# Greasy Helices with Polar Neighbors: Fitting a Nanobody to a DUF4325 Domain

The target is a DUF4325 domain-containing protein from Gammaproteobacteria, and the binder is a nanobody of 115 residues. Every structure and every verdict on binding below comes from structure prediction, not from measurement. Residues are numbered sequentially along each chain shown, not by an antibody scheme.

Target sequence: MNTIKVYDLTGRNAISMQKGDKIYQILIENIMEKQKTILDFKDVSLFASPFFNAAIGHLLKDITIDELLIYMEPTNLNDTGKELLNLVISNALSFYSEKENKSE

Starting nanobody: QVQLQESGGGLVQAGGSLRLSCAASGSISDLDVVTWYRQAPGKQREWVATMKWADLILYASSVEGRFTLSRDNAKNTVYLQMNSLKPEDTAVYYCNLGRPGSRYWGQGTQVTVSS

Structure prediction before any mutation:
């Protein structure tokens, strides 16, 4: 089990795709190794979709939703961050299921 | 080792409703990830709905507004309420329970929706 202090990567504002990509790289490696990652959002107060989409939404291209939720847990995420994260996950699931090649 | 048993499938006319159950042989906690998948003959397995914690419930766009997940903690059972069923919902429905290092599947329950 691994804990990542998101503040150390983003500061107070988790808003950029570039900072999201850093978290993506940690998460994908840990998921492939079947290691749970806690993302600790203590002291992170501002969020934007590019961050969450790059960090977490992008994983759903290659990782199933059950795998993602088994191996990633956000903590100390404020209510706005929770709502935005859920929206990003929902949108990513819709997006990647529509992109899936239908065998017929 | 957890065993999962789906039930509640059957034959129903289009527009009808069914309630699927997924009963676990052991305790289910809010930290467990419960997911429903479905698979029609000749098609890939398709994600339907997922829940973790009481406040994270997600639905595929094809079922949103028609299907509802719920949980009965006293019975270690998760439910999928399926309303306004369409022939396209015809499939074997599978329950999945996920924990770190462990993923459990039921044997599936057939849902058939006639036009």
């Amino acid at each position: 089990m691994n804990t990542i202090k998101v503040y150390d990567l983003t500061g107070r504002n988790a808003i950029s795709m570039q900072k999201g990509d850093k978290i993506y790289q940690i998460l994908i490696e840990n998921i492939m190794e079947k290691q749970k990652t806690i993302l600790d959002f203590k002291d992170v107060s501002l969020f934007a979709s590019p961050f969450f989409n790059a960090a977490i939404g992008h994983l759903l291209k290659d990782i199933t939703i059950d795998e993602l939720l088994i191996y990633m847990e956000p903590t100390n995420l404020n209510d706005t961050g929770k709502e935005l994260l859920n929206l990003v996950i929902s949108n990513a699931l819709s997006f990647y299921s529509e992109k899936e090649n239908k065998s017929e | 080792q957890v065993q999962l048993q789906e039930s509640g499938g059957g034959l129903v006319q289009a527009g009808g409703s069914l309630r699927l159950s997924c009963a676990a042989s052991g305790s289910i906690s809010d930290l467990d990830v419960v997911t429903w998948y479905r698979q029609a003959p000749g098609k890939q397995r398709e994600w339907v709905a997922t829940m973790k914690w009481a406040d994270l419930i997600l639905y595929a766009s094809s079922v949103e507004g028609r299907f509802t997940l719920s949980r009965d903690n006293a019975k270690n059972t998760v439910y999928l309420q399926m309303n306004s069923l369409k022939p396209e919902d015809t499939a074997v429905y599978y329950c999945n329970l996920g924990r770190p290092g462990s993923r459990y599947w039921g044997q599936g329950t057939q849902v058939t929706v006639s036009s």

The site poses a mixed chemical problem. Target helices present greasy side chains, among them Ile65, Leu69, Ile70, Ile89 and Leu93, but polar Asn86 and Ser90 and negatively charged Asp66 sit among them. A binder must cover the grease without leaving the polar groups poorly matched.

In the starting model, the binder's Val33 in CDR1 lies against target Asp66, Leu69 and Ile70. From CDR2, Leu56 covers Leu69, Leu58 reaches Ile65 and Ser90, and the Lys52 side chain hydrogen-bonds to the backbone of Leu69. In CDR3, Pro100 meets Ile70, while Arg103 forms salt bridges with Asp66 and Glu67. Framework residues Tyr37 and Trp47 add a hydrogen bond to Asp66 and greasy contact with Ile65 and Leu93.

## Round 1: Ser102Gly

Logged: Ser102Gly, in CDR3. Predicted affinity for the target: maintained. The working design stays as it is. Ser102 has no steady contact with the target, and Gly102 only grazes Ile70. Nearby, the Gly101 backbone loses its hydrogen bond to Tyr71, while Leu58 gains contact with Asn86. Losing a side chain that did little at the interface plausibly costs little.

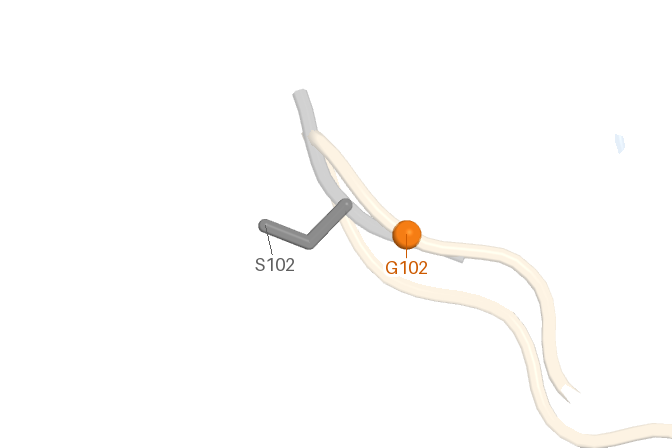
Ser102Gly in close-up, with the old side chain gray, the new one orange and target residues in blue when near enough to be drawn, which none is here. Throughout, dashed lines are the polar contacts of just the one model drawn; some don't hold up in repeat predictions, and the text doesn't count them.

## Round 2: Val33His

Binding to the target under Val33His is predicted to be impaired, so Val33 stays. His33 still touches Asp66, Leu69 and Ile70, and even adds a hydrogen bond to Asp66. But the whole pose shifts, and the binder's Arg103 loses its salt bridge with that same Asp66. One inference is that the new polar contact does not repay the disturbance around it.

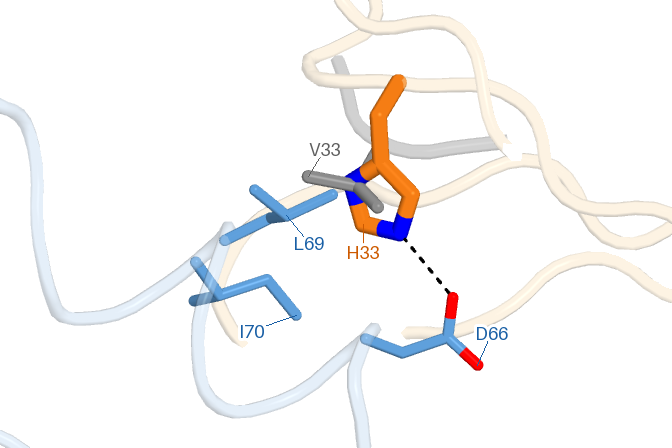
Val33His beside target residues Asp66, Leu69 and Ile70.

## Round 3: Val33Ser

Now, when it comes to Val33Ser, binding to the target is expected to get much worse, and the replacement is not kept. Ser33 has no steady contact where Val33 had three. The pose shifts again: Leu56 comes away from Leu69 and Pro100 from Ile70, though Tyr37 and Thr50 pick up new contacts. Serine is smaller and more polar than valine, so it is probably a poor substitute against this greasy surface.

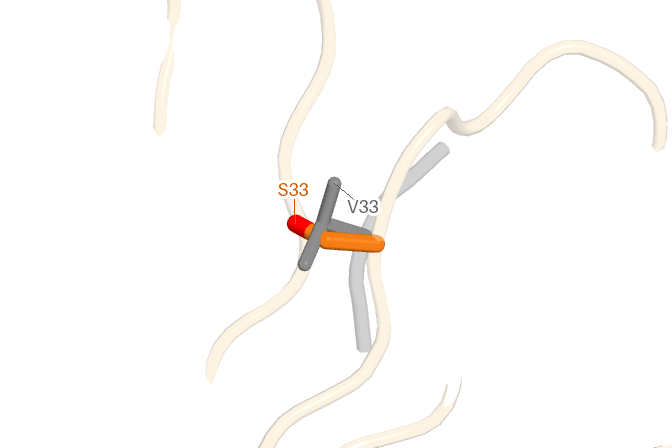
Val33Ser, with the old binder laid onto the new pose and no target residue close enough to be drawn.

## Round 4: Leu56Tyr

Leu56Tyr, in CDR2, has a likely positive binding outlook, and it is carried forward into the working design. Leu56 rests against Leu69 alone. Tyr56 keeps that contact, reaches Asn86 as well, and forms a hydrogen bond with it. The likely advantage is a side chain with two characters: an aromatic ring for the grease and a hydroxyl for the polar neighbor.

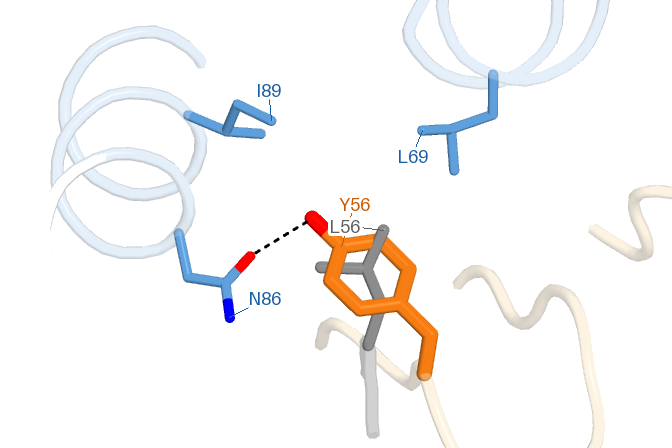
Leu56Tyr beside target residues Leu69, Asn86 and Ile89.

## Round 5: Leu58Thr

Logged: Leu58Thr, also in CDR2. Predicted affinity for the target: much worsened. Leu58 remains in the working design, where it lies against Ile89. Thr58 loses that contact and makes only a faint one with Ser90. Threonine is shorter and more polar, so it probably leaves the greasy patch poorly covered.

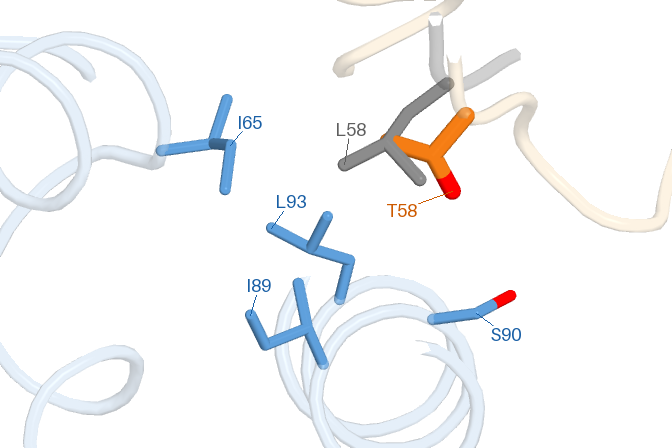
Leu58Thr beside target residues Ile65, Ile89, Ser90 and Leu93.

## Round 6: Pro100Ile

Binding to the target under Pro100Ile is predicted to be preserved, with no gain to justify a change, so Pro100 stays. In CDR3, proline sits against Ile70 and Tyr71. Isoleucine keeps both and adds Lys36. Arg103 meanwhile gives up contact with Ile70 and gains a hydrogen bond to Thr64. Both side chains are greasy, which may be why either one serves.

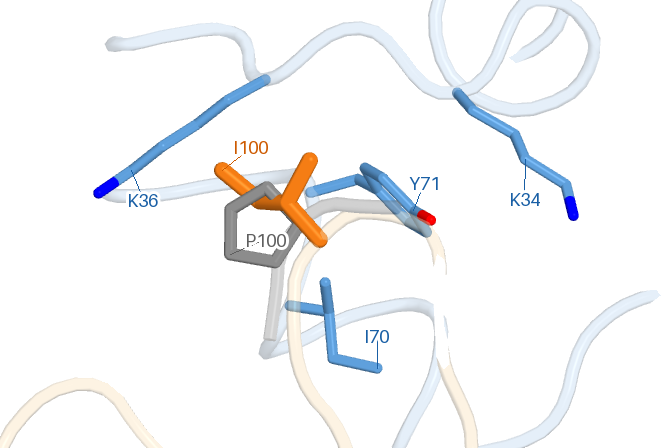
Pro100Ile beside target residues Lys34, Lys36, Ile70 and Tyr71.

## Round 7: Val33Ala

Now, when it comes to Val33Ala, binding to the target is expected to get much worse, and Val33 is retained. Ala33 still meets Leu69 but no longer Asp66 or Ile70. Alanine is nonpolar too, so the likely shortfall is size: the shorter side chain covers less of the surface.

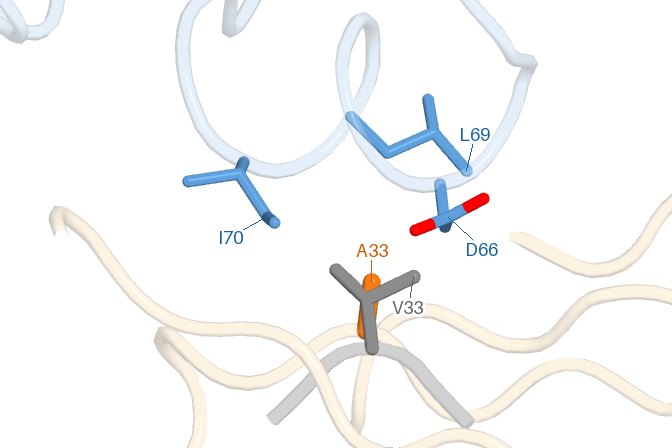
Val33Ala beside target residues Asp66, Leu69 and Ile70.

## Round 8: Ser102Gly

Ser102Gly returns, now alongside Tyr56, and its binding outlook is likely positive. This time it joins the working design. Neither Ser102 nor Gly102 has a steady contact of its own, so any benefit must be indirect. Thr35 now touches Ile65, Trp47 moves from Ile65 to Ser90, and Arg103 reaches Thr64; Tyr37 loses its hydrogen bond to Asp66, and Val33 its contact with Ile70. These trades do not clearly explain the gain, but they show that a replacement's value can depend on its background.

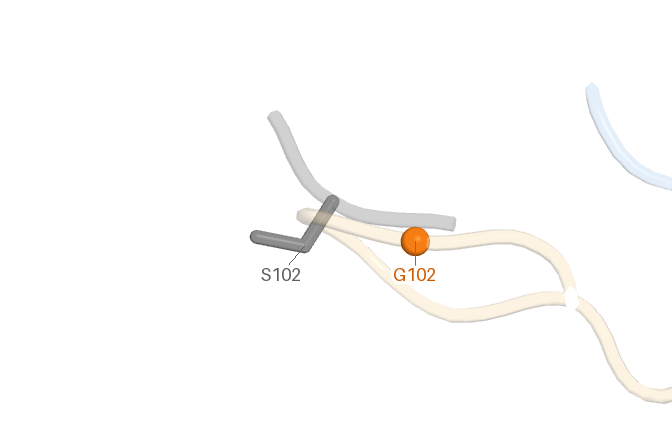
Ser102Gly in the Tyr56 background, with no target residue close enough to be drawn.

## Round 9: Leu31Asp/Ala54Asp/Tyr56Phe

Logged: Leu31Asp/Ala54Asp/Tyr56Phe. Predicted affinity for the target: worsened. None of the three is kept. Positions 31 and 54 make no steady contact before or after, and Phe56 holds Leu69 just as Tyr56 does in this background. Elsewhere the pose shifts: Tyr37 regains its hydrogen bond to Asp66, while Lys52 loses contact with Leu69 and Arg103 with Asp66. The decline cannot be assigned to any one replacement.

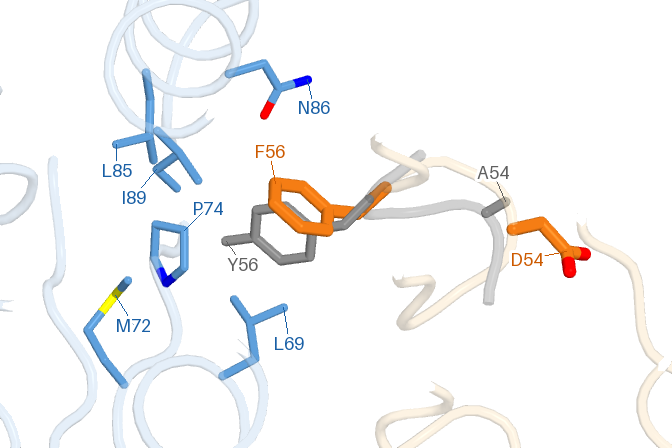
Tyr56Phe and Ala54Asp beside target residues Leu69, Met72, Pro74, Leu85, Asn86 and Ile89.

## Round 10: Tyr56Gln/Leu58Phe/Pro100Leu

Binding to the target under Tyr56Gln/Leu58Phe/Pro100Leu is predicted to be impaired, and the working design is unchanged. Phe58 touches more of the target than Leu58 did, spreading over Ile65, Leu69, Asn86, Ile89, Ser90 and Leu93. Leu100 also gains neighbors, Lys36 and Tyr71. Gln56, however, merely brushes Leu69 and Asn86, and the pose shifts. More contacts evidently need not mean a better prediction, though the group cannot be untangled.

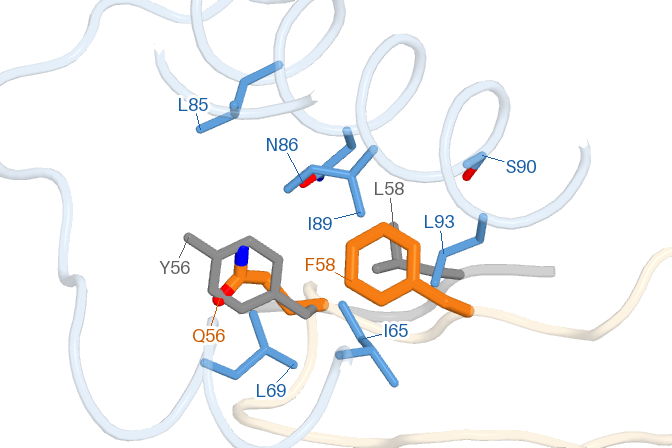
Leu58Phe and Tyr56Gln beside target residues Ile65, Leu69, Leu85, Asn86, Ile89, Ser90 and Leu93.

## Round 11: Ile57Lys

Now, when it comes to Ile57Lys, binding to the target is expected to stay where it was, and Ile57 remains. This CDR2 position has no steady contact with either side chain. Next door, Tyr56 regains its contact and hydrogen bond with Asn86, yet the prediction does not improve. With no partner on the target, the lysine's charge seems to be tolerated here.

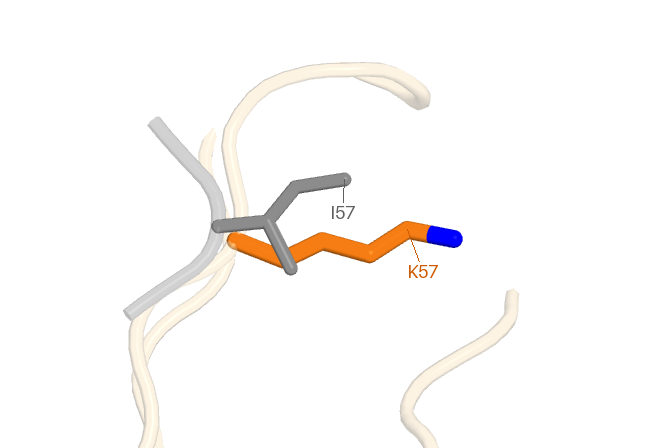
Ile57Lys, with no target residue close enough to be drawn.

## Round 12: Trp53Gly/Ala54Ser/Ile57Lys

Trp53Gly/Ala54Ser/Ile57Lys has a likely positive binding outlook, and all three CDR2 replacements enter the working design. None touches the target steadily, before or after. Tyr56 again gains its contact and hydrogen bond with Asn86, while Lys52 loses its side-chain contact with Leu69. Since Ile57Lys alone brought the same Tyr56 gains without a better prediction, those gains cannot be the whole explanation. The benefit belongs to the group, and the contacts leave its source open.

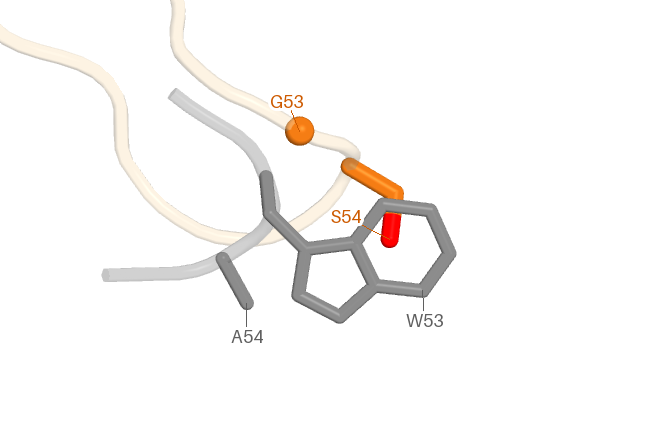
Trp53Gly and Ala54Ser, with no target residue close enough to be drawn.

## Round 13: Tyr59His

Logged: Tyr59His, at the end of the same CDR2 stretch. Predicted affinity for the target: maintained. Tyr59 stays in place. Both side chains make only a glancing contact with Ser90, so this position probably has little influence on the interface.

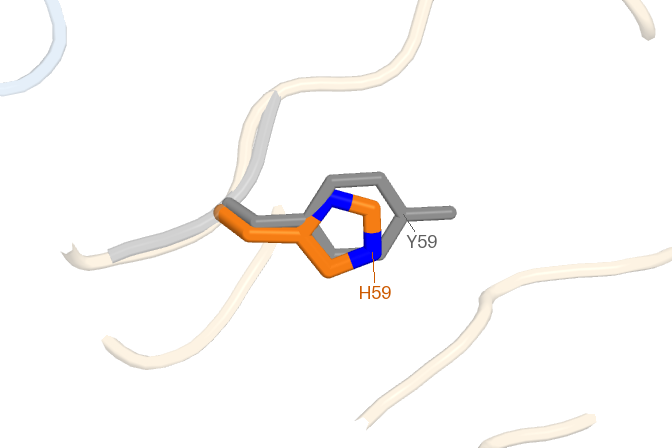
Tyr59His, with no target residue close enough to be drawn.

## Round 14: Val33Ser

Binding to the target under Val33Ser, tested again in the newer background, is predicted to be impaired, and Val33 stays. Its contacts with Asp66 and Leu69 fade to faint touches with serine, and Thr35 loses Ile65. As before, the small polar side chain probably covers too little grease.

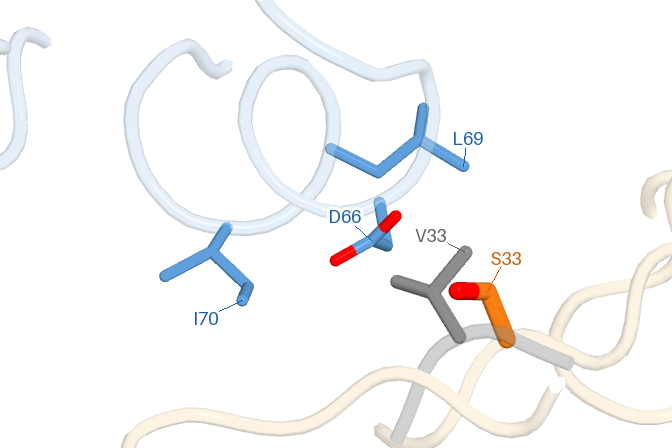
Val33Ser in the newer background, beside target residues Asp66, Leu69 and Ile70.

## Round 15: Tyr56His

Now, when it comes to Tyr56His, binding to the target is expected to get much worse, so Tyr56 is retained. Tyrosine rests on Leu69 and Asn86 and hydrogen-bonds to the latter. Histidine only skims both and loses the bond, though Lys52 recovers contact with Leu69. An aromatic ring with polar atoms is apparently not enough; the smaller histidine probably fills the space less well.

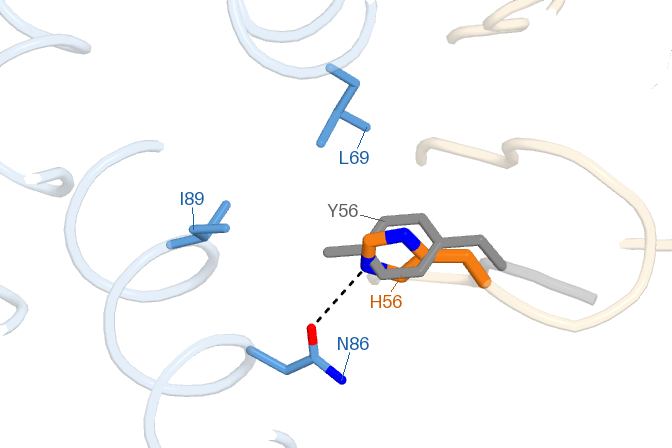
Tyr56His beside target residues Leu69, Asn86 and Ile89.

## Round 16: Val33Tyr/Tyr56Val/Leu58Asp

Val33Tyr/Tyr56Val/Leu58Asp has a likely strongly negative binding outlook, and nothing is carried forward. The model finds no dependable placement for this variant, so there are no new contacts to interpret. All three positions touched the target beforehand. A negative charge at 58, facing Ile89, looks unfavorable in principle, but the result cannot be pinned on it.

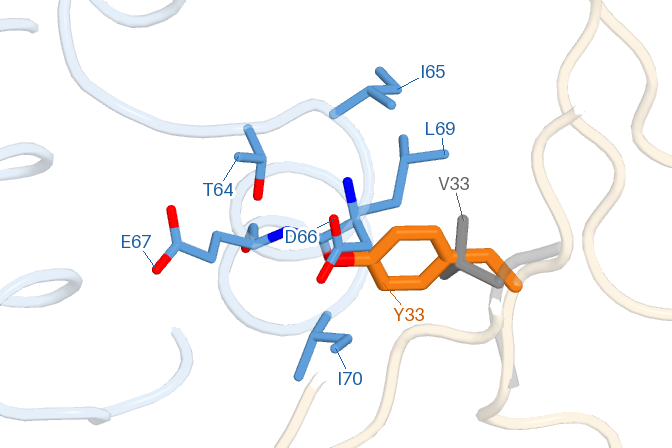
Val33Tyr, with the variant laid onto the earlier design's pose beside target residues Thr64, Ile65, Asp66, Glu67, Leu69 and Ile70.

## Round 17: Lys52Val/Leu58Met/Pro100Ser

Logged: Lys52Val/Leu58Met/Pro100Ser. Predicted affinity for the target: much worsened. The working design stands. Again the model gives no trustworthy pose. Valine cannot replace the Lys52 side chain's hydrogen bond to the Leu69 backbone, which may contribute, but the shares of the three replacements remain unknown.

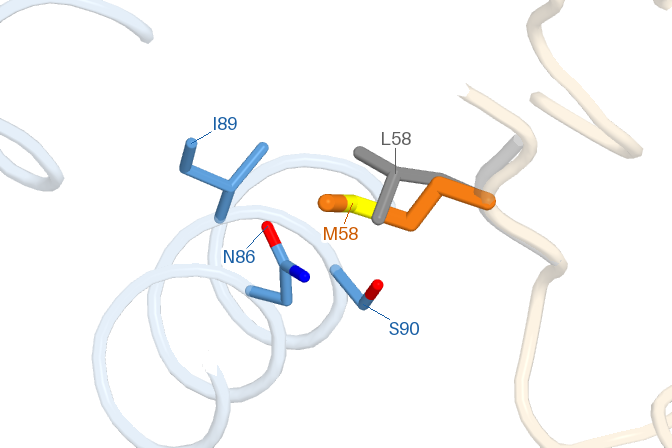
Leu58Met, with the variant laid onto the earlier design's pose beside target residues Asn86, Ile89 and Ser90.

## Round 18: Tyr56Arg

Binding to the target under Tyr56Arg is predicted to be impaired, and Tyr56 stays. Arg56 has only a weak touch on Leu69 and no steady contact with Asn86. Leu58 also loses Ile89, while Lys52 regains Leu69. Arginine is long enough, but its charge is probably a poor match for this greasy spot.

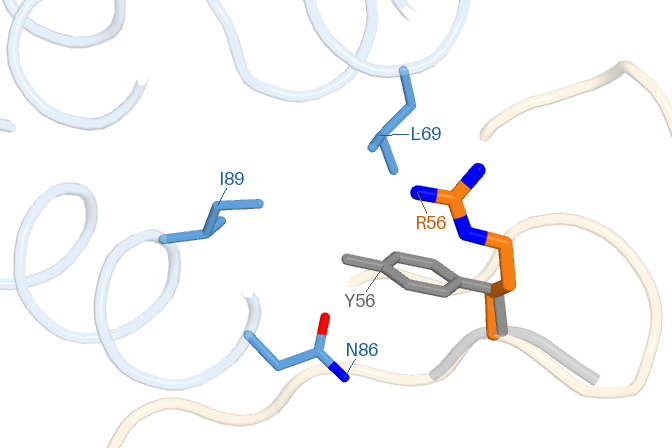
Tyr56Arg beside target residues Leu69, Asn86 and Ile89.

## Round 19: Tyr56Met

Now, when it comes to Tyr56Met, binding to the target is expected to get much worse, and the replacement is dropped. Met56 keeps Leu69 but loses Asn86. New links appear elsewhere, a salt bridge from Asp55 to Lys82 and a hydrogen bond from the Ser61 backbone to Ser94, while Thr35 loses Ile65. Methionine supplies grease but no hydroxyl, which is the likely weakness.

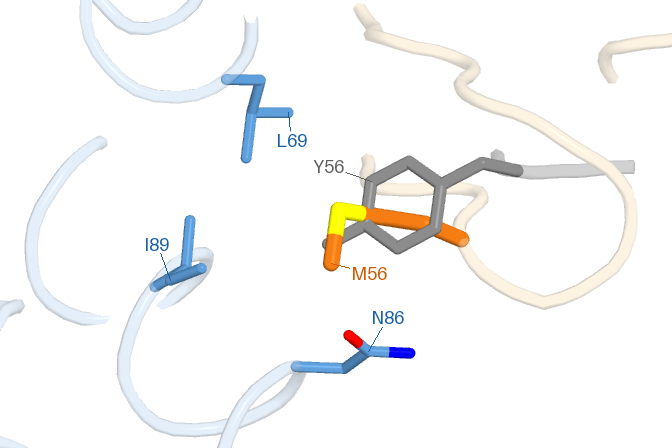
Tyr56Met beside target residues Leu69, Asn86 and Ile89.

## The final design

The best design overall is therefore the one standing since Trp53Gly/Ala54Ser/Ile57Lys, which also carries Leu56Tyr and Ser102Gly. It is predicted to bind far better than the starting nanobody, and the model places its interface with confidence.

Final nanobody: QVQLQESGGGLVQAGGSLRLSCAASGSISDLDVVTWYRQAPGKQREWVATMKGSDYKLYASSVEGRFTLSRDNAKNTVYLQMNSLKPEDTAVYYCNLGRPGGRYWGQGTQVTVSS

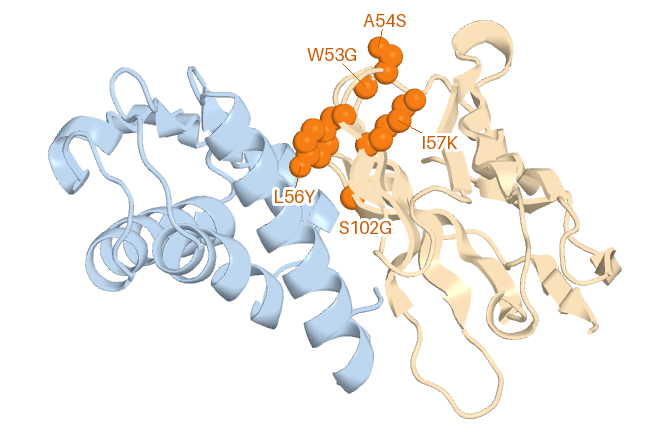
The whole final complex, with the target pale blue, the binder pale orange and the side chains that differ from the start shown as orange spheres.

## What this target wants from a binder

The predictions favor a greasy core with a few well-placed polar groups. Position 33 favors valine: alanine and serine lose contact, and histidine fares worse despite an added hydrogen bond. Tyrosine there was seen only within a failing group.

Position 56 favors tyrosine, which covers Leu69 and can hydrogen-bond to Asn86. Leucine, histidine, arginine and methionine all fare worse in direct comparisons; phenylalanine, glutamine and valine appear only in groups, so their verdicts are less certain. Position 58 favors leucine over threonine, with aspartate, methionine and phenylalanine untested alone. Position 100 accepts proline or isoleucine, both greasy; leucine and serine there remain unresolved.

Around this core, the final model has Lys52 holding the Leu69 backbone and Arg103 paired with Asp66. Both look worth keeping, though Lys52 was changed only within a group and Arg103 never. Thr35, Trp47 and Thr50 add contacts but were not tested either.

Positions with little or no direct contact still matter. Gly102 helps in one background and not in another, and the changes at 53, 54 and 57 help together, while Lys57 alone is neutral. What the predictions advise against is shrinking Val33, trading away Tyr56's pairing of ring and hydroxyl, or judging a replacement by its number of contacts alone.